The target is a probable extracytoplasmic function alternative sigma factor from Lentisphaera.

Target sequence: MKPEEIIANFSKEHRRLWAMAYSICHDYHLCDDILQEVSITLIKKADDFDSERAFLPWAIGITRIQALRASQKKKLDKLDLSEDSLDIIEKQICENYQDEVLESRLQSLKSCLGKISGENYQILKMKYIKGESARQIAQSIGRSETATHSLLQRLRLSLQKCIISKAINS

Starting nanobody, numbered sequentially along the chain: EVQLVESGGGQVETGGSLRLSCQASGSVSRITFIAWFRQRPGKEREFVATILMRSDITTYGSSVKGRFTISRDNAKSTVYLQMNSLKPEDTAVYYCYAPYGYYNSWGQGTQVTVSS

Here is the predicted structure of the unmutated complex.
């Protein structure tokens, strides 16, 4: 694919690329940085584009990788809600919806993240931002390591259910 | 929000030169890249040139490569399009475009007319 075609397609799809980054990082400034790196990567890899692939799935895949990488570098645990949740979000973004539908789904994600209680948000922050081990978190909240792992898993699942529910009902 | 204002359009003879400016204001640190598009009479908007804001990597449409140069003044968030060896086919309204976050902005456009 020629570089000018990359820029034209990026311009058309940038909202979807940003939404993918935001679903992983939930940080406006980091997402802006990620899209800068994505645009560079897409131009550098233009000759590697498989002519049998559509632009958006290819660009979304690169965005997902860059967002996960950037999240780890910032010591945000990727907050990889789960591979299943990311796959669902990616499929919704890649479907040929109007911008209004895509914006509604992004707002659902923001709403679901905002429903995490202060205690549960602090637990997620300890794990993913502060980089504390499950043992350290368990000591802080007065639970076993096993219970702490189960709690983190349930929080991720609860968020996933919220996102799916809002996507269906929107 | 990002606002874009183009300037520098006008009328010039074939072989002449013009320099367009695109001044960005507002949340300019969020801009991914600034690009020039043009719309020739009866045609859809077409890509002309772009500059990536963090890396300064530039990309040009095949019809303008070698004749047009995009650059920027980092201190003032202004992007320039130097257009040399202009042809009648370059006659168009030139638009500045910037994606930022989930949004994008277009300028109002500036007319370039290249006479024979």

All structures and outcomes here are computed predictions, not measurements.

## Round 1: Position 33

What does Phe33Tyr do in the binder's CDR1?

Prediction: The modelled interface deteriorates. Phenylalanine lies against target Ile7 and Phe10, while tyrosine keeps only Phe10. The added hydroxyl probably suits this greasy patch poorly.

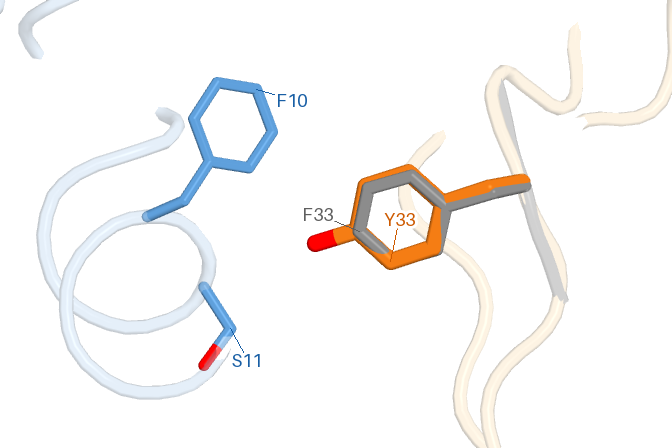
Phe33Tyr near target Phe10 and Ser11, with the old side chain gray, the new one orange and target residues blue. Only one of the repeated predictions is pictured each time, with dashes for its possible hydrogen bonds; some don't hold up in repeat predictions, and the text doesn't count them.

## Round 2: Position 101

How does Gly101Ala fare in CDR3?

Prediction: It comes out far behind, with no reliable placement on the target. Glycine only grazes target His14, Trp18 and Asp32. The loop may need its flexibility, or lack room for a methyl group.

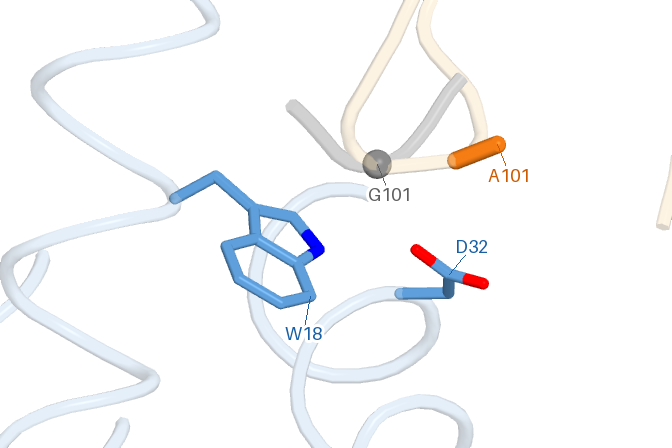
Gly101Ala near target Trp18 and Asp32.

## Round 3: Positions 33 and 104

What if Phe33Tyr comes with Asn104Ser in CDR3?

Prediction: The pair is very harmful, leaving the binder's placement uncertain. Originally these residues touch target Ile7 and Phe10, and His14, respectively. Phe33Tyr alone costs less, so serine probably adds to the damage.

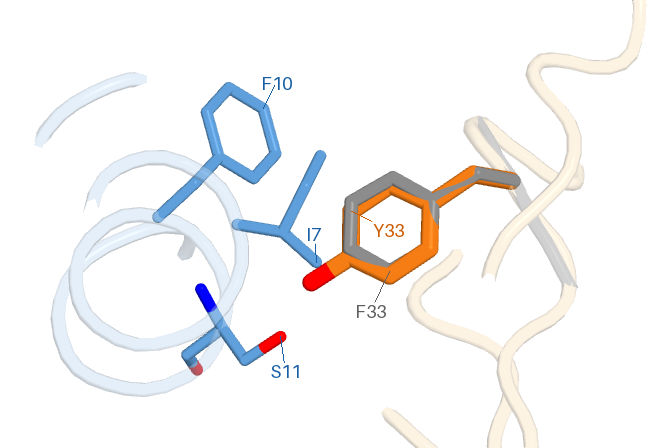
Phe33Tyr overlaid on the earlier pose, near target Ile7, Phe10 and Ser11.

## Round 4: Positions 53 and 104

What about Met53Leu in CDR2 with Asn104Tyr?

Prediction: The design falls behind. Neither residue at 53 touches the target consistently. Tyrosine at 104 keeps target His14 and adds Arg15, so the contacts don't explain the loss.

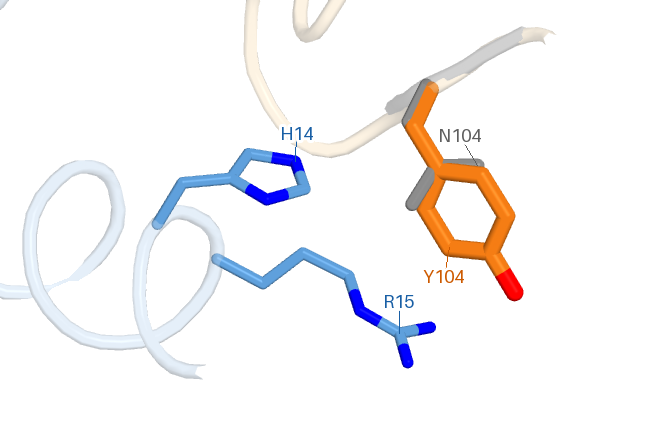
Asn104Tyr near target His14 and Arg15.

## Round 5: Position 97

What follows from Tyr97Phe in CDR3?

Prediction: The modelled interface improves, making this the best design so far. The ring still rests on target Ser11 but loses its hydrogen bond to that backbone. Binder Gly101 and Asn104 gain hydrogen bonds to target His14, while binder Tyr103 loses one. Removing the hydroxyl may let the loop settle more favorably.

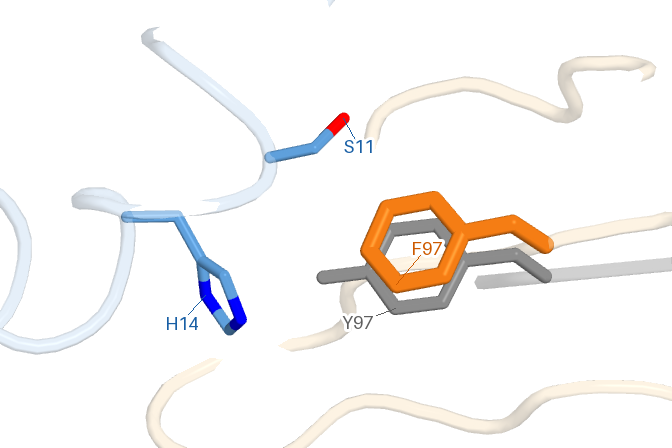
Tyr97Phe near target Ser11 and His14.

## Round 6: Positions 33 and 52

With Phe97 in place, what do Phe33Ile and Leu52Trp (CDR2) do?

Prediction: They put the design far behind, without a dependable pose. Beforehand, Phe33 covers target Ile7 and Phe10, and Leu52 meets target Ser39, Ile40 and Ile43. Losing one ring or crowding in another could be responsible.

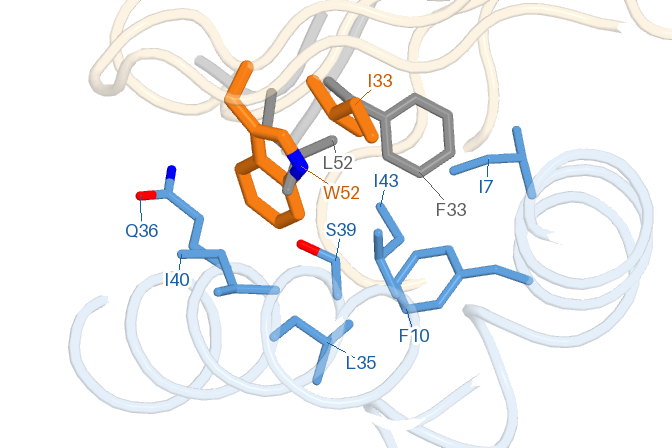
Phe33Ile and Leu52Trp overlaid on the earlier pose, near target Ile7, Phe10, Ser39, Ile40 and Ile43.

## Round 7: Position 50

How does Thr50Leu play out in CDR2?

Prediction: It is harmful. Both residues touch target Ile7, but binder Phe33 now loses that contact. Binder Thr32 and Ser55 also lose target Phe10 and Ile40, respectively, although Thr32 gains a hydrogen bond to target Gln36. The larger leucine may displace its neighbors.

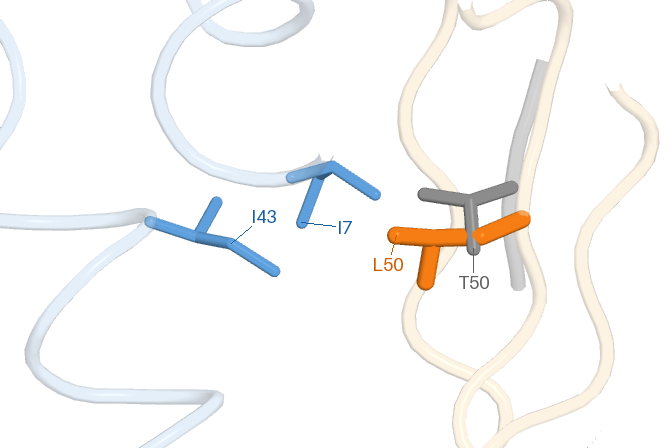
Thr50Leu near target Ile7 and Ile43.

## Round 8: Position 32

What happens with Thr32Tyr in CDR1?

Prediction: The modelled interface deteriorates. Threonine touches target Phe10 and Gln36; tyrosine adds His14, Leu35 and a hydrogen bond to Asp32. Binder Tyr102, however, loses target Trp18, suggesting that the ring is accommodated at a cost elsewhere.

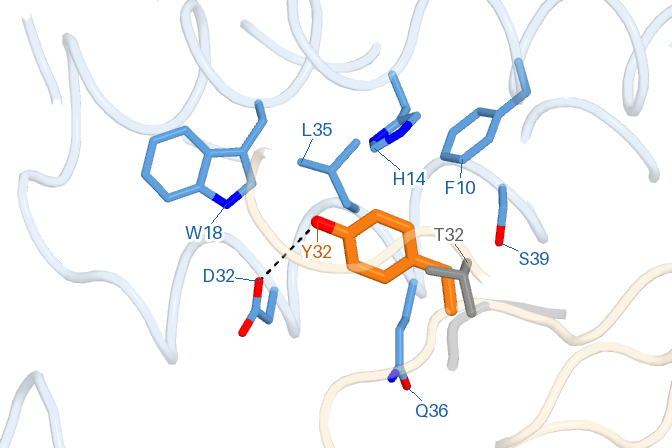
Thr32Tyr near target Phe10, His14, Trp18, Asp32, Leu35 and Gln36.

## Round 9: Positions 32 and 55

How do Thr32Leu and Ser55Trp (CDR2) fare together?

Prediction: They come out ahead, and both join Phe97 in the best design so far. Leucine keeps target Phe10 and Gln36 and adds Leu35. Tryptophan spreads across target Gln36, Glu37 and Ile40, where serine reaches only Ile40. The extra buried surface plausibly outweighs contacts lost by binder Leu52 and Gly101, though neither change can take sole credit.

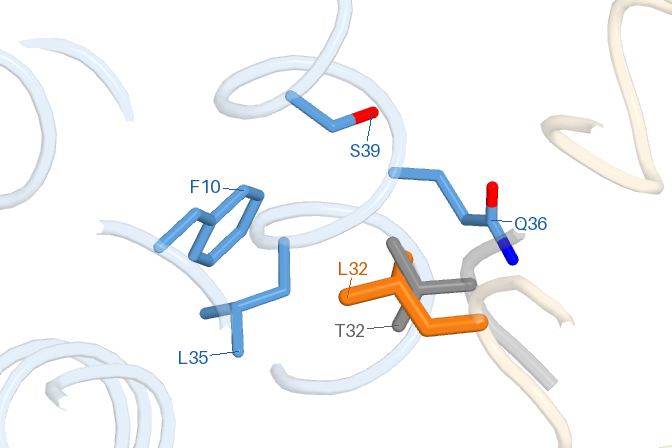
Thr32Leu near target Phe10, Leu35, Gln36 and Ser39.

## Round 10: Position 102

What does Tyr102Arg do in CDR3?

Prediction: The modelled interface deteriorates sharply. Tyrosine nestles among target Arg15, Trp18, Leu102, Glu103 and Leu106, hydrogen bonding to Arg15 and the Glu103 backbone. Arginine keeps Trp18 and forms a salt bridge with Glu103, apparently a poor substitute for a ring filling the site.

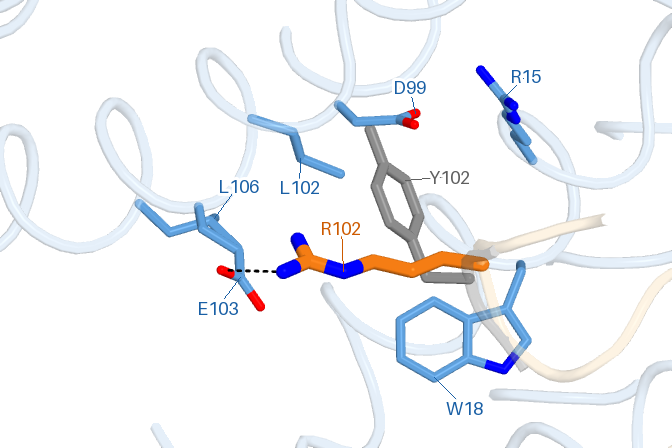
Tyr102Arg near target Arg15, Trp18, Leu102, Glu103 and Leu106.

## Round 11: Position 32 again

Where does Leu32Phe leave the design?

Prediction: Far behind. Phenylalanine retains target Phe10, Leu35 and Gln36 and, like tyrosine earlier, reaches Asp32. A ring may be too bulky here, and this one has no hydroxyl to offer the acidic side chain.

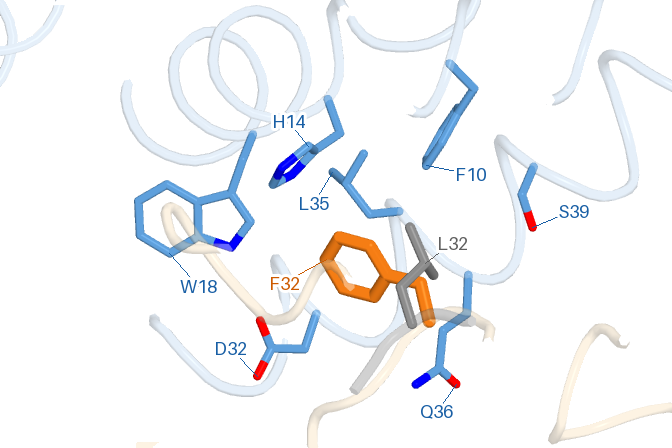
Leu32Phe near target Phe10, Asp32, Leu35 and Gln36.

## Round 12: Positions 102 and 104

What comes of combining Tyr102Leu and Asn104Gly?

Prediction: The combination is very harmful, and no trustworthy pose emerges. It removes both the ring beside target Trp18 and the amide that hydrogen bonds to target His14. Either loss could matter.

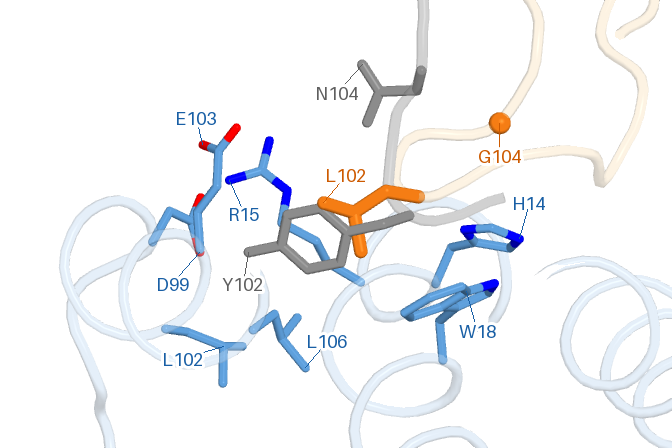
Tyr102Leu and Asn104Gly near target His14, Arg15, Trp18, Leu102, Glu103 and Leu106.

## Round 13: Position 104

What is the effect of Asn104Trp?

Prediction: The design drops far behind, and its placement becomes uncertain. Asparagine touches target His14 and hydrogen bonds to it. Since variants with smaller and larger residues both trail, the amide's particular shape and polarity may matter.

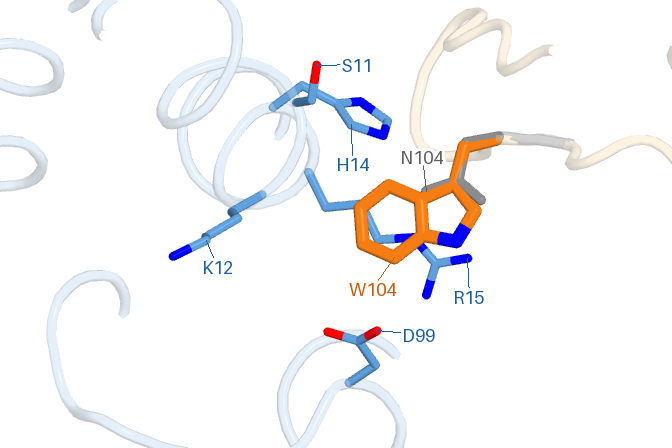
Asn104Trp overlaid on the earlier pose, near target Ser11, His14 and Arg15.

## Round 14: Position 102 again

How does Tyr102Ser compare?

Prediction: It is strongly harmful, yielding no convincing arrangement of the complex. Serine keeps a hydroxyl but is probably too short to span the site between target Arg15, Trp18 and Glu103 as tyrosine does.

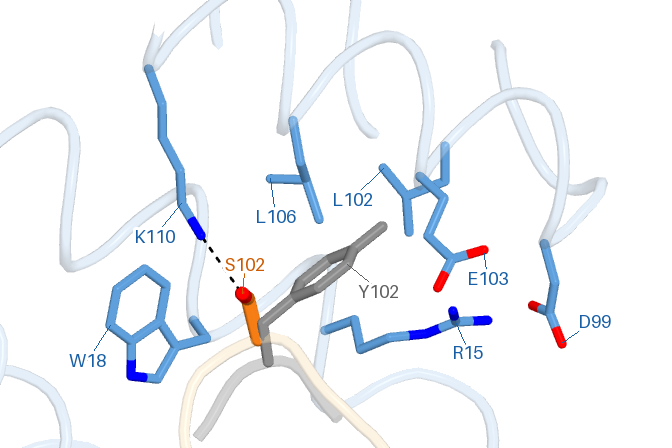
Tyr102Ser near target Arg15, Trp18, Leu102, Glu103 and Leu106.

## Round 15: Position 59

What does Thr59Ile do in CDR2?

Prediction: The modelled interface improves, and the change is kept. Threonine touches target Pro3 and Glu4; isoleucine also reaches Ile7 and Ile43. It likely fits this oily patch by keeping threonine's branching while replacing the hydroxyl with hydrocarbon. Binder Leu32 also gains a backbone hydrogen bond to target Gln36, though binder Phe33 and Ile57 each give up a contact.

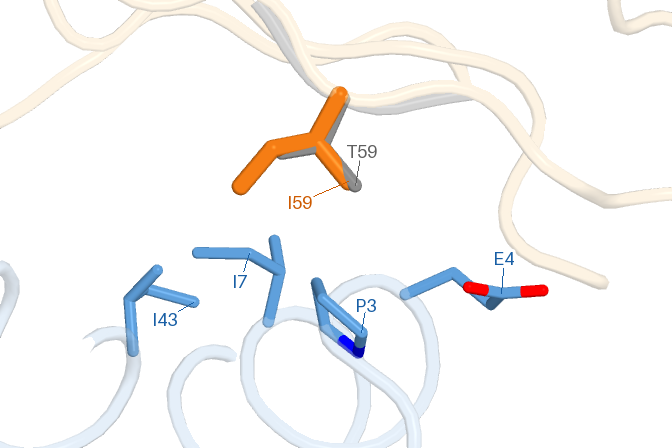
Thr59Ile near target Pro3, Glu4, Ile7 and Ile43.

## What this target wants

The best design overall carries Thr32Leu, Ser55Trp, Thr59Ile and Tyr97Phe. It comes out far ahead of the start in the prediction, with a confidently modelled interface.

Final sequence: EVQLVESGGGQVETGGSLRLSCQASGSVSRILFIAWFRQRPGKEREFVATILMRWDITIYGSSVKGRFTISRDNAKSTVYLQMNSLKPEDTAVYYCFAPYGYYNSWGQGTQVTVSS

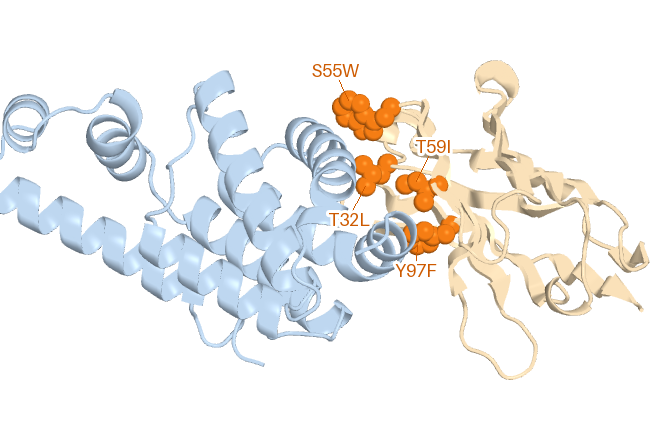
The final complex, with the target pale blue, the binder pale orange and changed side chains as orange spheres.

The predictions favor nonpolar side chains fitted to the target's helices. Binder Phe33 and Ile59 cover the patch around target Ile7, alongside a small Thr50, and binder Phe97 rests on target Ser11. Binder Leu32 and Trp55, favored as a pair, flank target Gln36.

In CDR3, the predictions favor keeping tyrosine at 102 beside target Trp18, glycine at 101, and asparagine at 104 for target His14. Binder Arg30 and Arg54 form salt bridges with target Asp32 and Asp33, though neither is varied here.

The modelled results argue against rings at binder position 32, hydroxyls on the rings at 33 and 97, leucine at 50, and trading Tyr102 for a charged or small residue. Extra contacts alone do not make a better predicted interface.